The target was a putative PIN-family toxin component of a toxin-antitoxin system from the DPANN group.

Target sequence: MPIILVDTNVLLSGLFFRGNERRLLEQFLLGKITLVLPEHVLMEATNIIKRKSNKLGNTENATAMLSLITEKCVVVRTAEYAHNLEKAEQLIRDKKDAPILAALMSTGHDYFVSGDKDFEALNLRTHISVRKLLELIGK

Starting binder sequence: SKKEEDKKKLEELKKGFEQLLKKDPDNEDAKFAVEMIEELLELMEESGDNDDVLKYVYFNIKNLEKYLKRLINE

Co-folded model of the target and the binder:
């Protein structure tokens, strides 16, 4: 079972929109992958859901899906990656992304899914697009 | 079974949103709802009796029921 770490935008896209990110989250619900989420990512997603709404009631849907993910995923607490934060800040252009990079440096994973140009520029060995990952798991 | 009841509810909801689309083919909210229902039905087919999937479907049915009522009343 692949161990997958995602950035905040992949998580939010899957929570709010149809598309490949949603299909990846569905594979988690089906028990086909393991999600590893830094506490930072969960906190960001929670805050953004609280501030958003749309005509479909997607905030309620996104909250329900995030609750199920949080209950079943592996959470990496800030204490587990804090020691890598300074190094991560030196390596990445946008310091807001440093907690995610610190978690990547601190936690075993098979793939990291992100479309963010700052992460693409780092050429991380585990970095993969959501589309490519779905192809690898036969979806 | 509960799974078959939820499938039937999703199909009825789909018909409700499709009627809105028949009246107004450019209704983007109804288009999104139909597509979401189709995804939920596919997920249920893949899942067997997976409790996490059934729980997720149940919450979406409740949200879609409220949403359909709101769109009909507009």
């Amino acid at each position: 079972m692949p161990i997958i770490l995602v950035d905040t935008n992949v998580l939010l896209s899957g929570l709010f929109f149809r598309g490949n990110e949603r299909r990846l989250l569905e594979q988690f619900l089906l028990g086909k992958i393991t999600l590893v989420l830094p506490e930072h990512v969960l906190m960001e997603a929670t805050n953004i859901i609280k501030r958003k709404s749309n005509k479909l009631g997607n905030t309620e849907n996104a909250t329900a899906m995030l609750s199920l993910i949080t209950e079943k995923c592996v959470v990496v607490r800030t204490a587990e990656y804090a020691h890598n934060l300074e190094k991560a800040e030196q390596l990445i252009r946008d310091k807001k992304d440093a907690p995610i990079l610190a978690a990547l440096m601190s936690t075993g994973h098979d793939y990291f899914v992100s479309g963010d140009k700052d992460f693409e520029a780092l050429n991380l060995r585990t970095h993969i697009s959501v589309r490519k990952l779905l192809e690898l798991i036969g979806k | 079974s509960k799974k078959e009841e939820d499938k039937k509810k999703l199909e009825e909801l789909k018909k409700g949103f499709e009627q809105l689309l028949k009246k107004d083919p450019d209704n983007e909210d109804a288009k999104f709802a139909v597509e979401m229902i189709e995804e939920l039905l596919e997920l249920m087919e893949e899942s067997g009796d997976n409790d996490d999937v059934l729980k997720y479907v149940y919450f979406n049915i409740k949200n879609l029921e409220k949403y359909l009522k709101r769109l009909i009343n507009e």

All structures and binding outcomes described here came from computational prediction, and none was measured.

Round 1 introduced Tyr67His into the starting binder. The variant was expected to be a stronger binder and became the current lead. In the binder's third helix, Tyr67 had rested against target Lys55 and Leu56, whereas the smaller histidine touched only Leu56. Nothing new formed, so the contacts did not explain the gain.

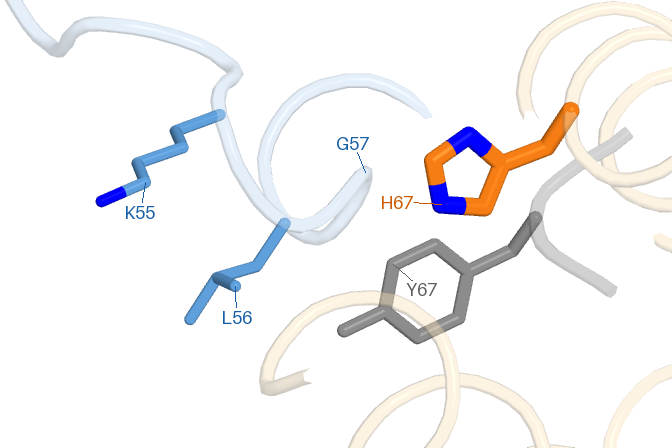
Tyr67His near target Lys55, Leu56 and Gly57, with the old side chain in gray, the new one in orange and target residues in blue. Each close-up shows one of several predicted models, with close polar atoms joined by dashes; the text follows the consensus of the predictions, so the two can differ.

Round 2 tested Val53Thr, which was expected to be a much weaker binder than the current lead and was dropped. Val53, in the third helix, had lain against target Leu29, and the variant could not be placed reliably on the target. Threonine has nearly the shape of valine but replaces a methyl group with a hydroxyl, suggesting that a polar group was poorly tolerated beside this leucine.

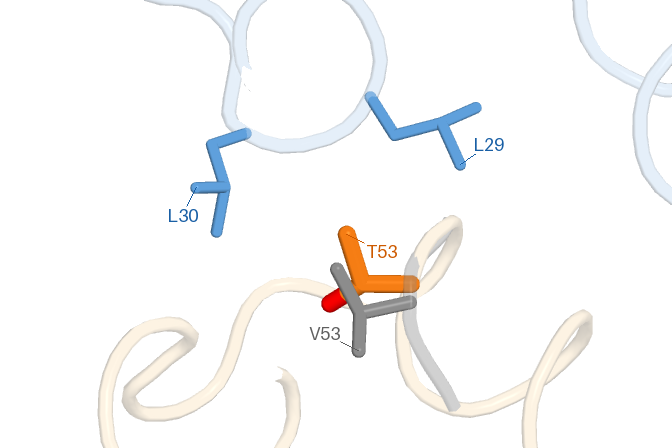
Val53Thr beside target Leu29 and Leu30.

In round 3 the swap was Glu46Lys. A far weaker binder was expected, and the current lead was kept. Glu46, in the second helix, had leaned on target Leu30 and formed a salt bridge with target Lys139. With lysine, no dependable binding geometry emerged. Reversing the charge probably replaced attraction to Lys139 with repulsion.

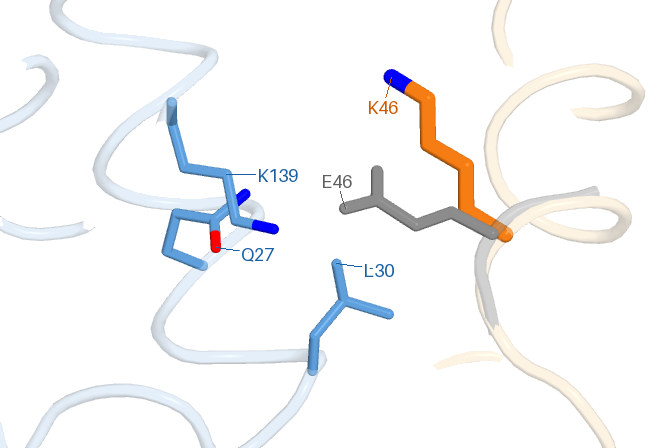
Glu46Lys with target Gln27, Leu30 and Lys139.

Round 4 combined Phe32Ser, Glu46Asp and Lys55Val. The result was expected to be a weaker binder and was not retained. In the second helix, Phe32 had covered target Leu56, Gly57 and Asn58, while serine instead hydrogen-bonded to target Arg18. The shorter Asp46 still met target Leu30 but lost the salt bridge to Lys139. In the third helix, Val55 preserved the lysine's contact with target Leu68 but could not pair with target Glu71.

The binder also shifted on the target. Its Glu39 lost a salt bridge to target Arg22, its Tyr56 left target Leu68, and its Asp52 approached the like-charged target Glu71. The lost charge pairs may have mattered, but no single swap could be blamed.

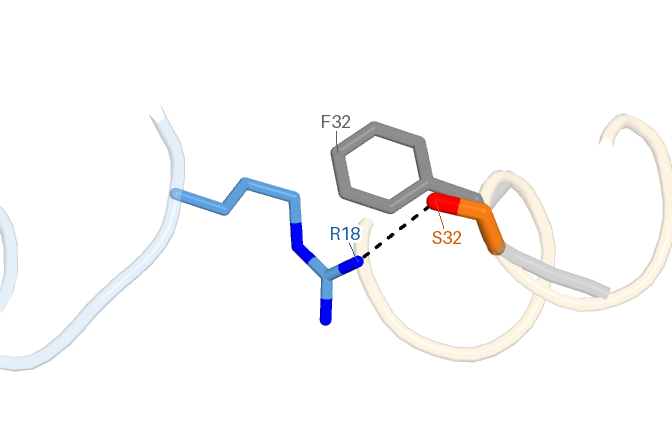
Phe32Ser near target Arg18, with the old binder superimposed on the new pose.

Glu39Arg, Glu46Asp and Asp52Asn were made together in round 5, giving what was expected to be a much weaker binder. The current lead was unchanged. Binder Glu39, in the second helix, had lain against target Arg18 and Arg22 and paired with the latter, while Glu46 and Asp52 had paired with target Lys139 and Lys72, respectively. The variant had no trustworthy placement. An arginine facing the target's arginines was a plausible cause, although it was not tested alone.

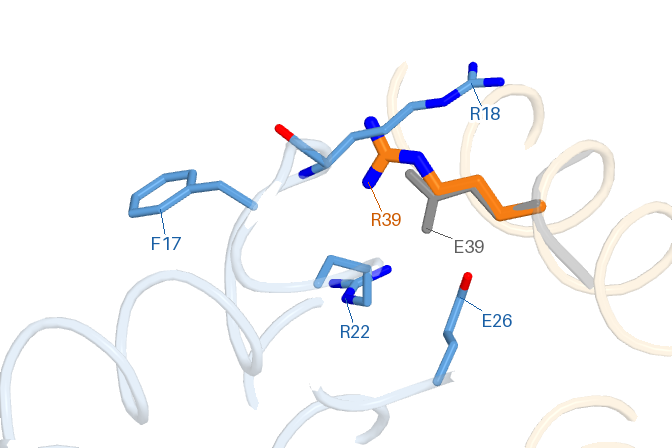
Glu39Arg among target Phe17, Arg18, Arg22 and Glu26, with the variant overlaid on the earlier design's pose.

Round 6 returned to binder position 46 with Glu46His. This variant was expected to be a far weaker binder and was discarded. The glutamate's contacts with target Leu30 and Lys139 gave way to an uncertain complex. Because histidine is mostly neutral, the result suggested that avoiding a positive charge was not enough and that the acidic group itself was useful.

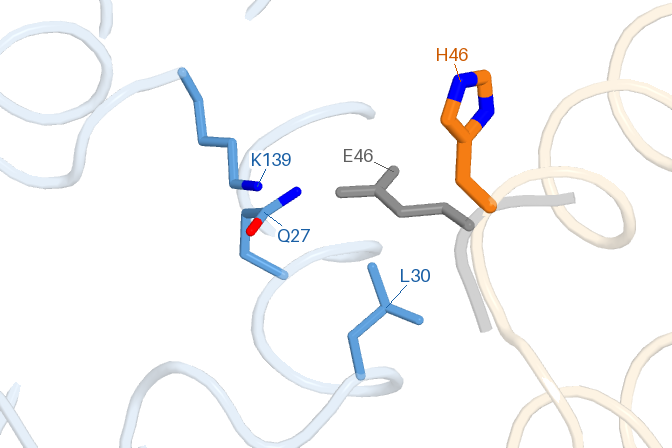
Glu46His with target Gln27, Leu30 and Lys139.

Round 7 brought together Met36Gln, Leu43Lys and Tyr56Trp. Expected to be a much weaker binder, the variant did not replace the current lead. In the second helix, Met36 had touched target Asn61, and Leu43 had sat against target Glu26 and Leu30. In the third, Tyr56 had nestled among target Leu29, Ala64, Met65 and Leu68. No credible arrangement was found after the swaps. A charge beside Leu30 or an oversized ring in the hydrophobic patch could each have been responsible.

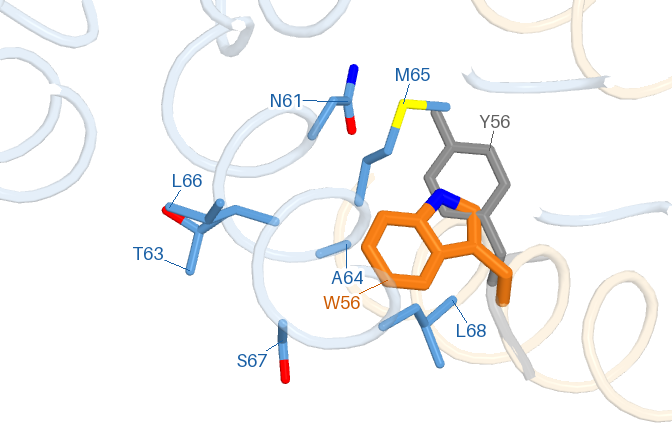
Tyr56Trp near target Asn61, Ala64, Met65 and Leu68, with the variant overlaid on the earlier design's pose.

Round 8 examined Leu43Ser alone. The variant was expected to be a far weaker binder and was set aside. Binder Leu43 had spanned target Glu26 and Leu30, and with serine the binding mode was unresolved. A small polar side chain presumably could not cover this surface, consistent with a need for nonpolar bulk at position 43.

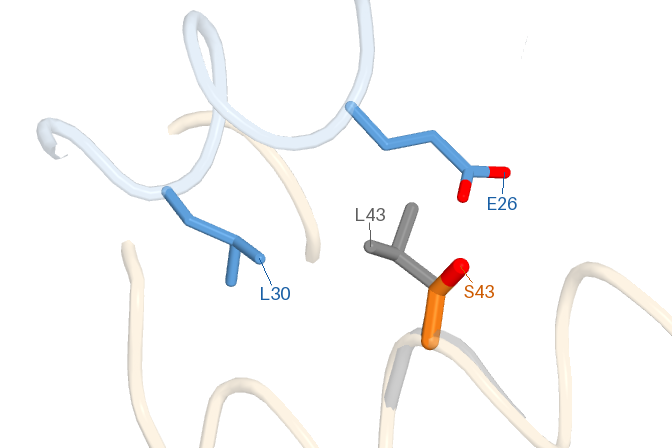
Leu43Ser facing target Glu26 and Leu30, with the variant overlaid on the earlier design's pose.

With Ser47Arg in round 9, the expectation was a much weaker binder, so the current lead stood. Ser47, in the second helix, had only grazed target Leu30, yet the arginine variant could not be positioned with confidence. The loss of so slight a contact hardly explained the result. More likely, a long, positively charged side chain did not fit there.

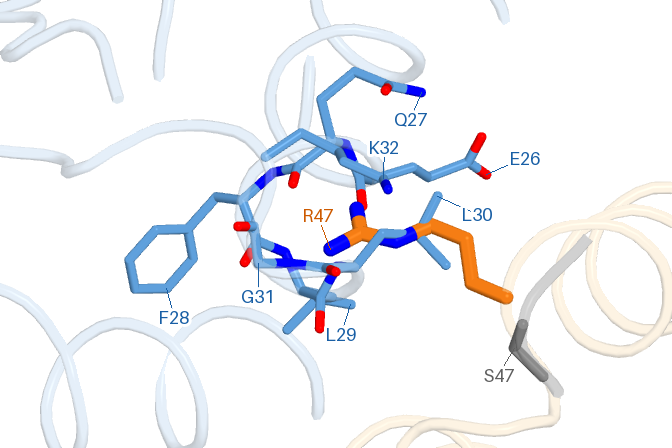
Ser47Arg beside the target stretch from Glu26 to Lys32, with the variant overlaid on the earlier design's pose.

Round 10 comprised Phe32Tyr, Asp52Ala and Phe59Tyr. The combination was expected to be a stronger binder and was adopted as the current lead. Binder Tyr32 only brushed target Arg22 and Asn58, giving up the phenylalanine's packing on target Leu56 to Asn58. In the third helix, Ala52 stayed against target Lys72 without the former salt bridge, and Tyr59 kept the phenylalanine's contact with target Ala64.

Elsewhere, binder Glu35 settled against target Arg18 and formed a salt bridge with it. That pairing may have outweighed the losses, though the swaps could not be credited individually. The bridge to Lys72 appeared dispensable in this setting.

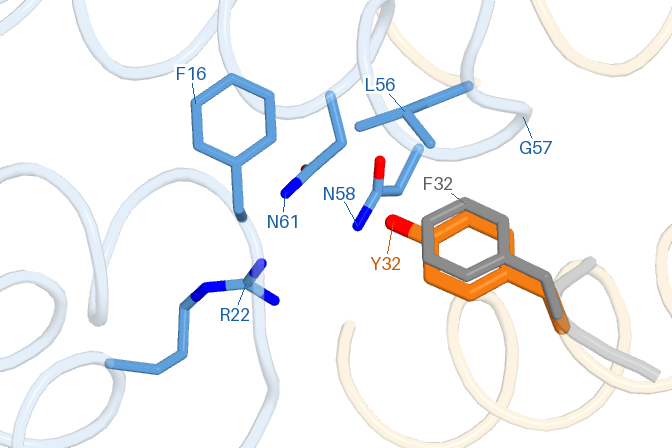
Phe32Tyr with target Phe16, Arg22, Leu56, Gly57, Asn58 and Asn61.

Round 11 changed binder position 32 again, with Tyr32Glu. A stronger binder was expected, and the swap was carried forward. The tyrosine's glancing contacts with target Arg22 and Asn58 were replaced by an equally light one with target Arg18. Binder Met36 came to rest on Arg18, while Glu35 no longer packed against it. Binder Tyr56 gained packing and a hydrogen bond with target Glu26, and binder Glu39 was no longer close to that like charge. Glu32 formed no salt bridge, so its benefit may have come from general attraction to the arginines or from these adjustments.

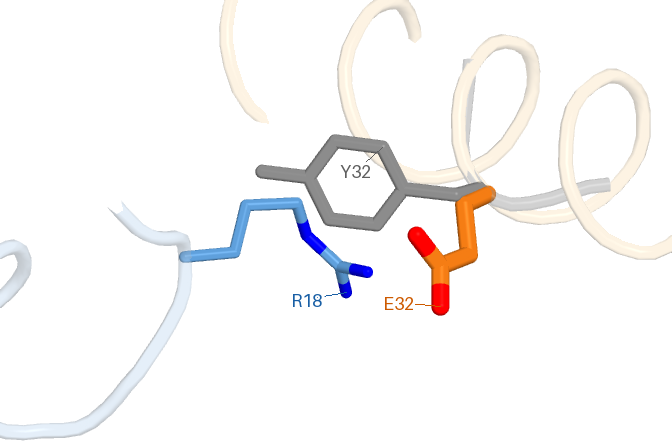
Tyr32Glu near target Arg18, with the old binder superimposed on the new pose.

Asn60Glu, in round 12, was expected to be about as strong a binder as the current lead and was not kept. In the third helix, Asn60 had made only marginal contact with target Arg22 and Asn61. Glutamate formed a salt bridge with the first and a hydrogen bond with the second, and binder Tyr56 also engaged Arg22. The added contacts did not account for the unchanged outcome, although the cost of stripping water from charged groups can offset such gains.

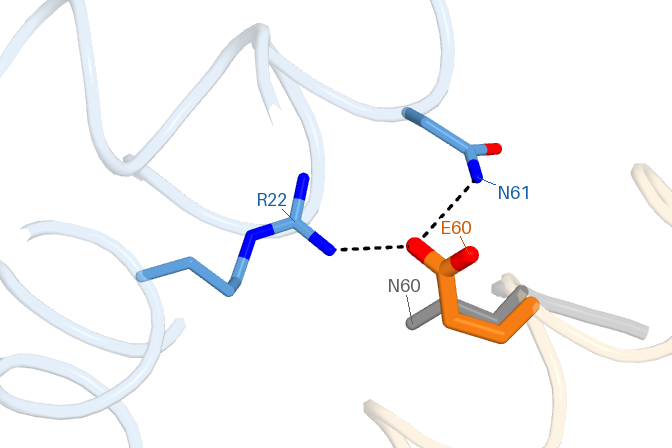
Asn60Glu with target Arg22 and Asn61.

Round 13 applied Met36Thr, Glu39Asp and Leu43Met, all in the binder's second helix. The variant was expected to be a stronger binder, making it the current lead. Thr36 touched target Arg18 more lightly than methionine had, Asp39 maintained the salt bridge to Arg18, and Met43 covered target Glu26 and Leu30 as leucine had. Both the charge at position 39 and the nonpolar bulk at position 43 were thus conserved.

The new contacts arose elsewhere. Binder Glu35 regained its packing on target Arg18, binder Glu46 paired with target Lys32, and binder Lys55 paired with target Glu71, while binder Val53 lost touch with target Leu29. A small change in seating may have helped, but no swap was isolated.

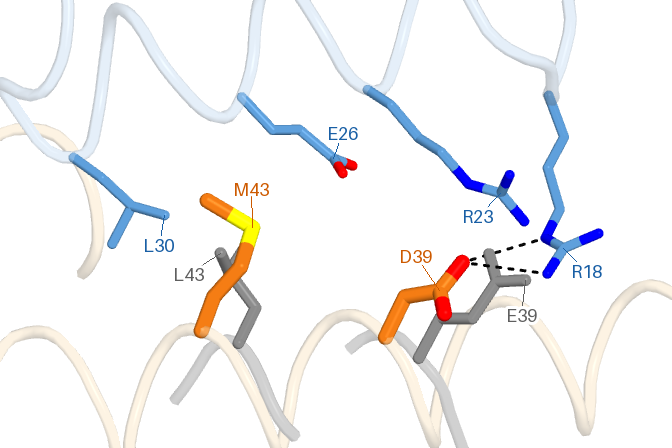
Leu43Met and Glu39Asp with target Arg18, Arg23, Glu26 and Leu30.

The swaps in round 14 were Leu20Val, Met43Leu and Tyr56Phe. Together they gave what was expected to be a stronger binder, which took over as the current lead. Position 20, in the binder's first helix, made no persistent target contact before or after, and the restored Leu43 met the same target residues as methionine. Binder Phe56 gave up the tyrosine's hydrogen bond and packing with target Glu26, kept target Leu29 and Met65, and reached target Arg22 and Leu68.

Binder Asp39 added a salt bridge to target Arg23, Glu32 settled onto target Arg18, and Val53 moved from target Leu30 back to Leu29. Binder Lys55 lost its bridge to target Glu71. A ring without a hydroxyl may have suited the largely hydrophobic patch better, although the accompanying swaps left this unproven.

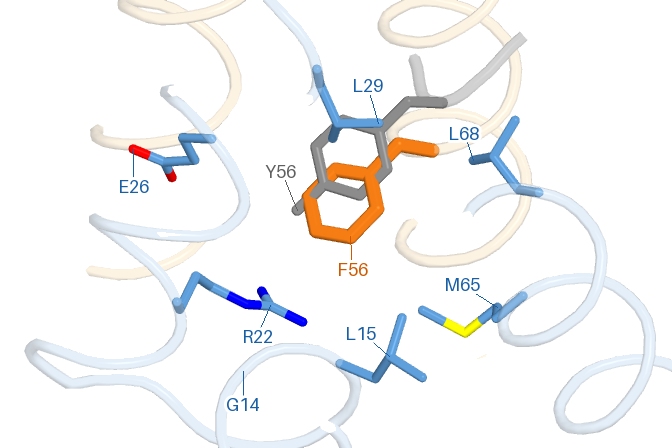
Tyr56Phe among target Gly14, Leu15, Arg22, Glu26, Leu29, Met65 and Leu68.

Round 15 tested Lys22Ala, Glu42Ala and Asn60Ile. The variant was expected to be neither a stronger nor a weaker binder, and the current lead remained. Binder positions 22 and 42 had no lasting contact with the target in either form. Ile60 exchanged the asparagine's hydrogen bond to target Arg22 for packing against that residue, and binder Val53 picked up target Leu30. Together with round 12, this suggested that position 60 accepted quite different chemistries.

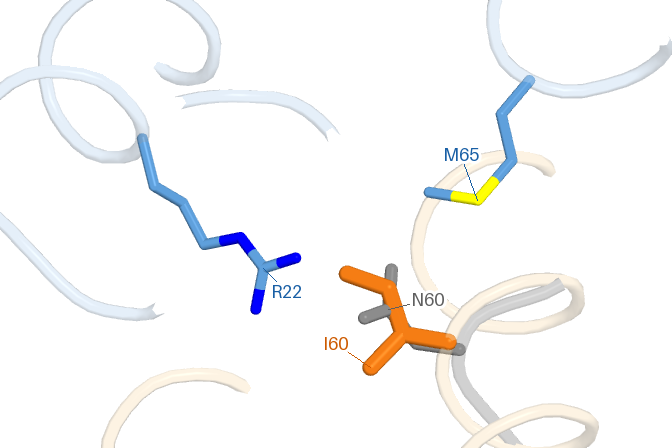
Asn60Ile with target Arg22 and Met65.

Round 16 combined Glu32Gly, Glu35Lys and Asn63Leu. A binder of similar strength was expected, and the swaps were not adopted. Binder Gly32 scarcely reached target Arg18, on which the glutamate had rested, and Lys35 stayed against Arg18 without a salt bridge. In the third helix, Leu63 traded a hydrogen bond to target Asn61 for nonpolar contact with target Phe16 and Met65. That packing may have offset the losses at Arg18, or those contacts may have contributed little.

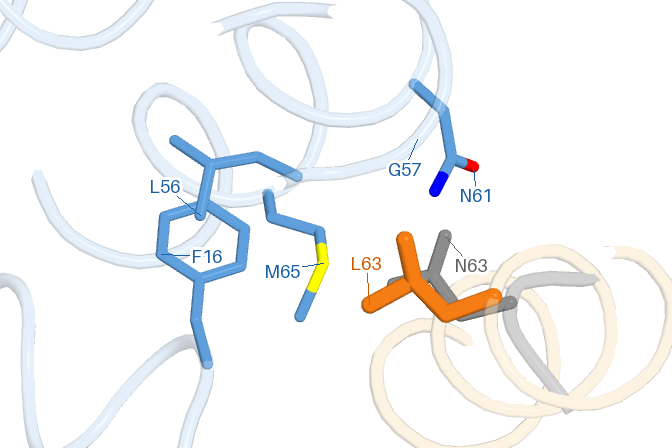
Asn63Leu with target Phe16, Leu56, Gly57, Asn61 and Met65.

The best design overall came from round 14. It was expected to be a much stronger binder than the starting design, and its interface was predicted with confidence. Relative to the start, it carried Leu20Val, Phe32Glu, Met36Thr, Glu39Asp, Asp52Ala, Tyr56Phe, Phe59Tyr and Tyr67His.

Final binder sequence: SKKEEDKKKLEELKKGFEQVLKKDPDNEDAKEAVETIEDLLELMEESGDNDAVLKFVYYNIKNLEKHLKRLINE

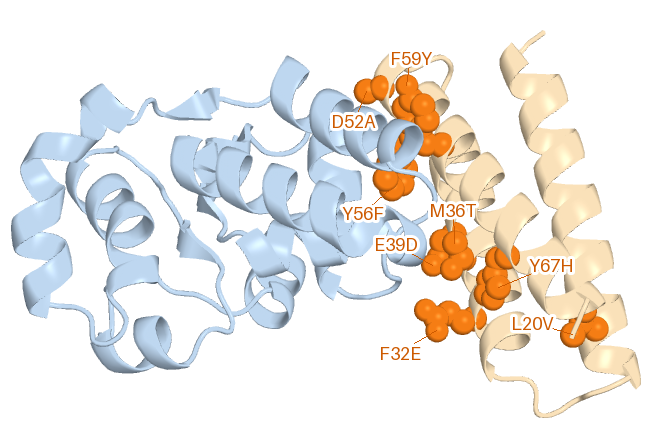
The final complex, with the target in pale blue, the binder in pale orange and side chains that differ from the start as orange spheres.

Overall, the predictions favored a nonpolar core, presented by the binder's second and third helices, against target Leu29, Leu30, Met65 and Leu68. This meant leucine or methionine at binder position 43, valine at 53, and phenylalanine or tyrosine at 56. Binder Tyr59 extended the packing over target Asn61, Ala64 and Met65, and the loop residue Asn50 hydrogen-bonded to the backbone of target Leu29.

Around that core, the predictions favored acidic side chains facing the target's basic ones, most clearly Glu46 near target Lys139. Binder Asp39 paired with target Arg18 and Arg23, supported at Arg18 by Glu32 and Glu35, though these two were replaced without net loss when Leu63 was also present. Binder position 60 was permissive, and position 52 did not need a charge.

The predictions disfavored serine at binder position 43, threonine at 53, lysine or histidine at 46, and arginine in place of the small Ser47. Arg39, Lys43, Asp46 and Trp56 appeared only in combinations expected to be weaker binders, so the case against each was less direct.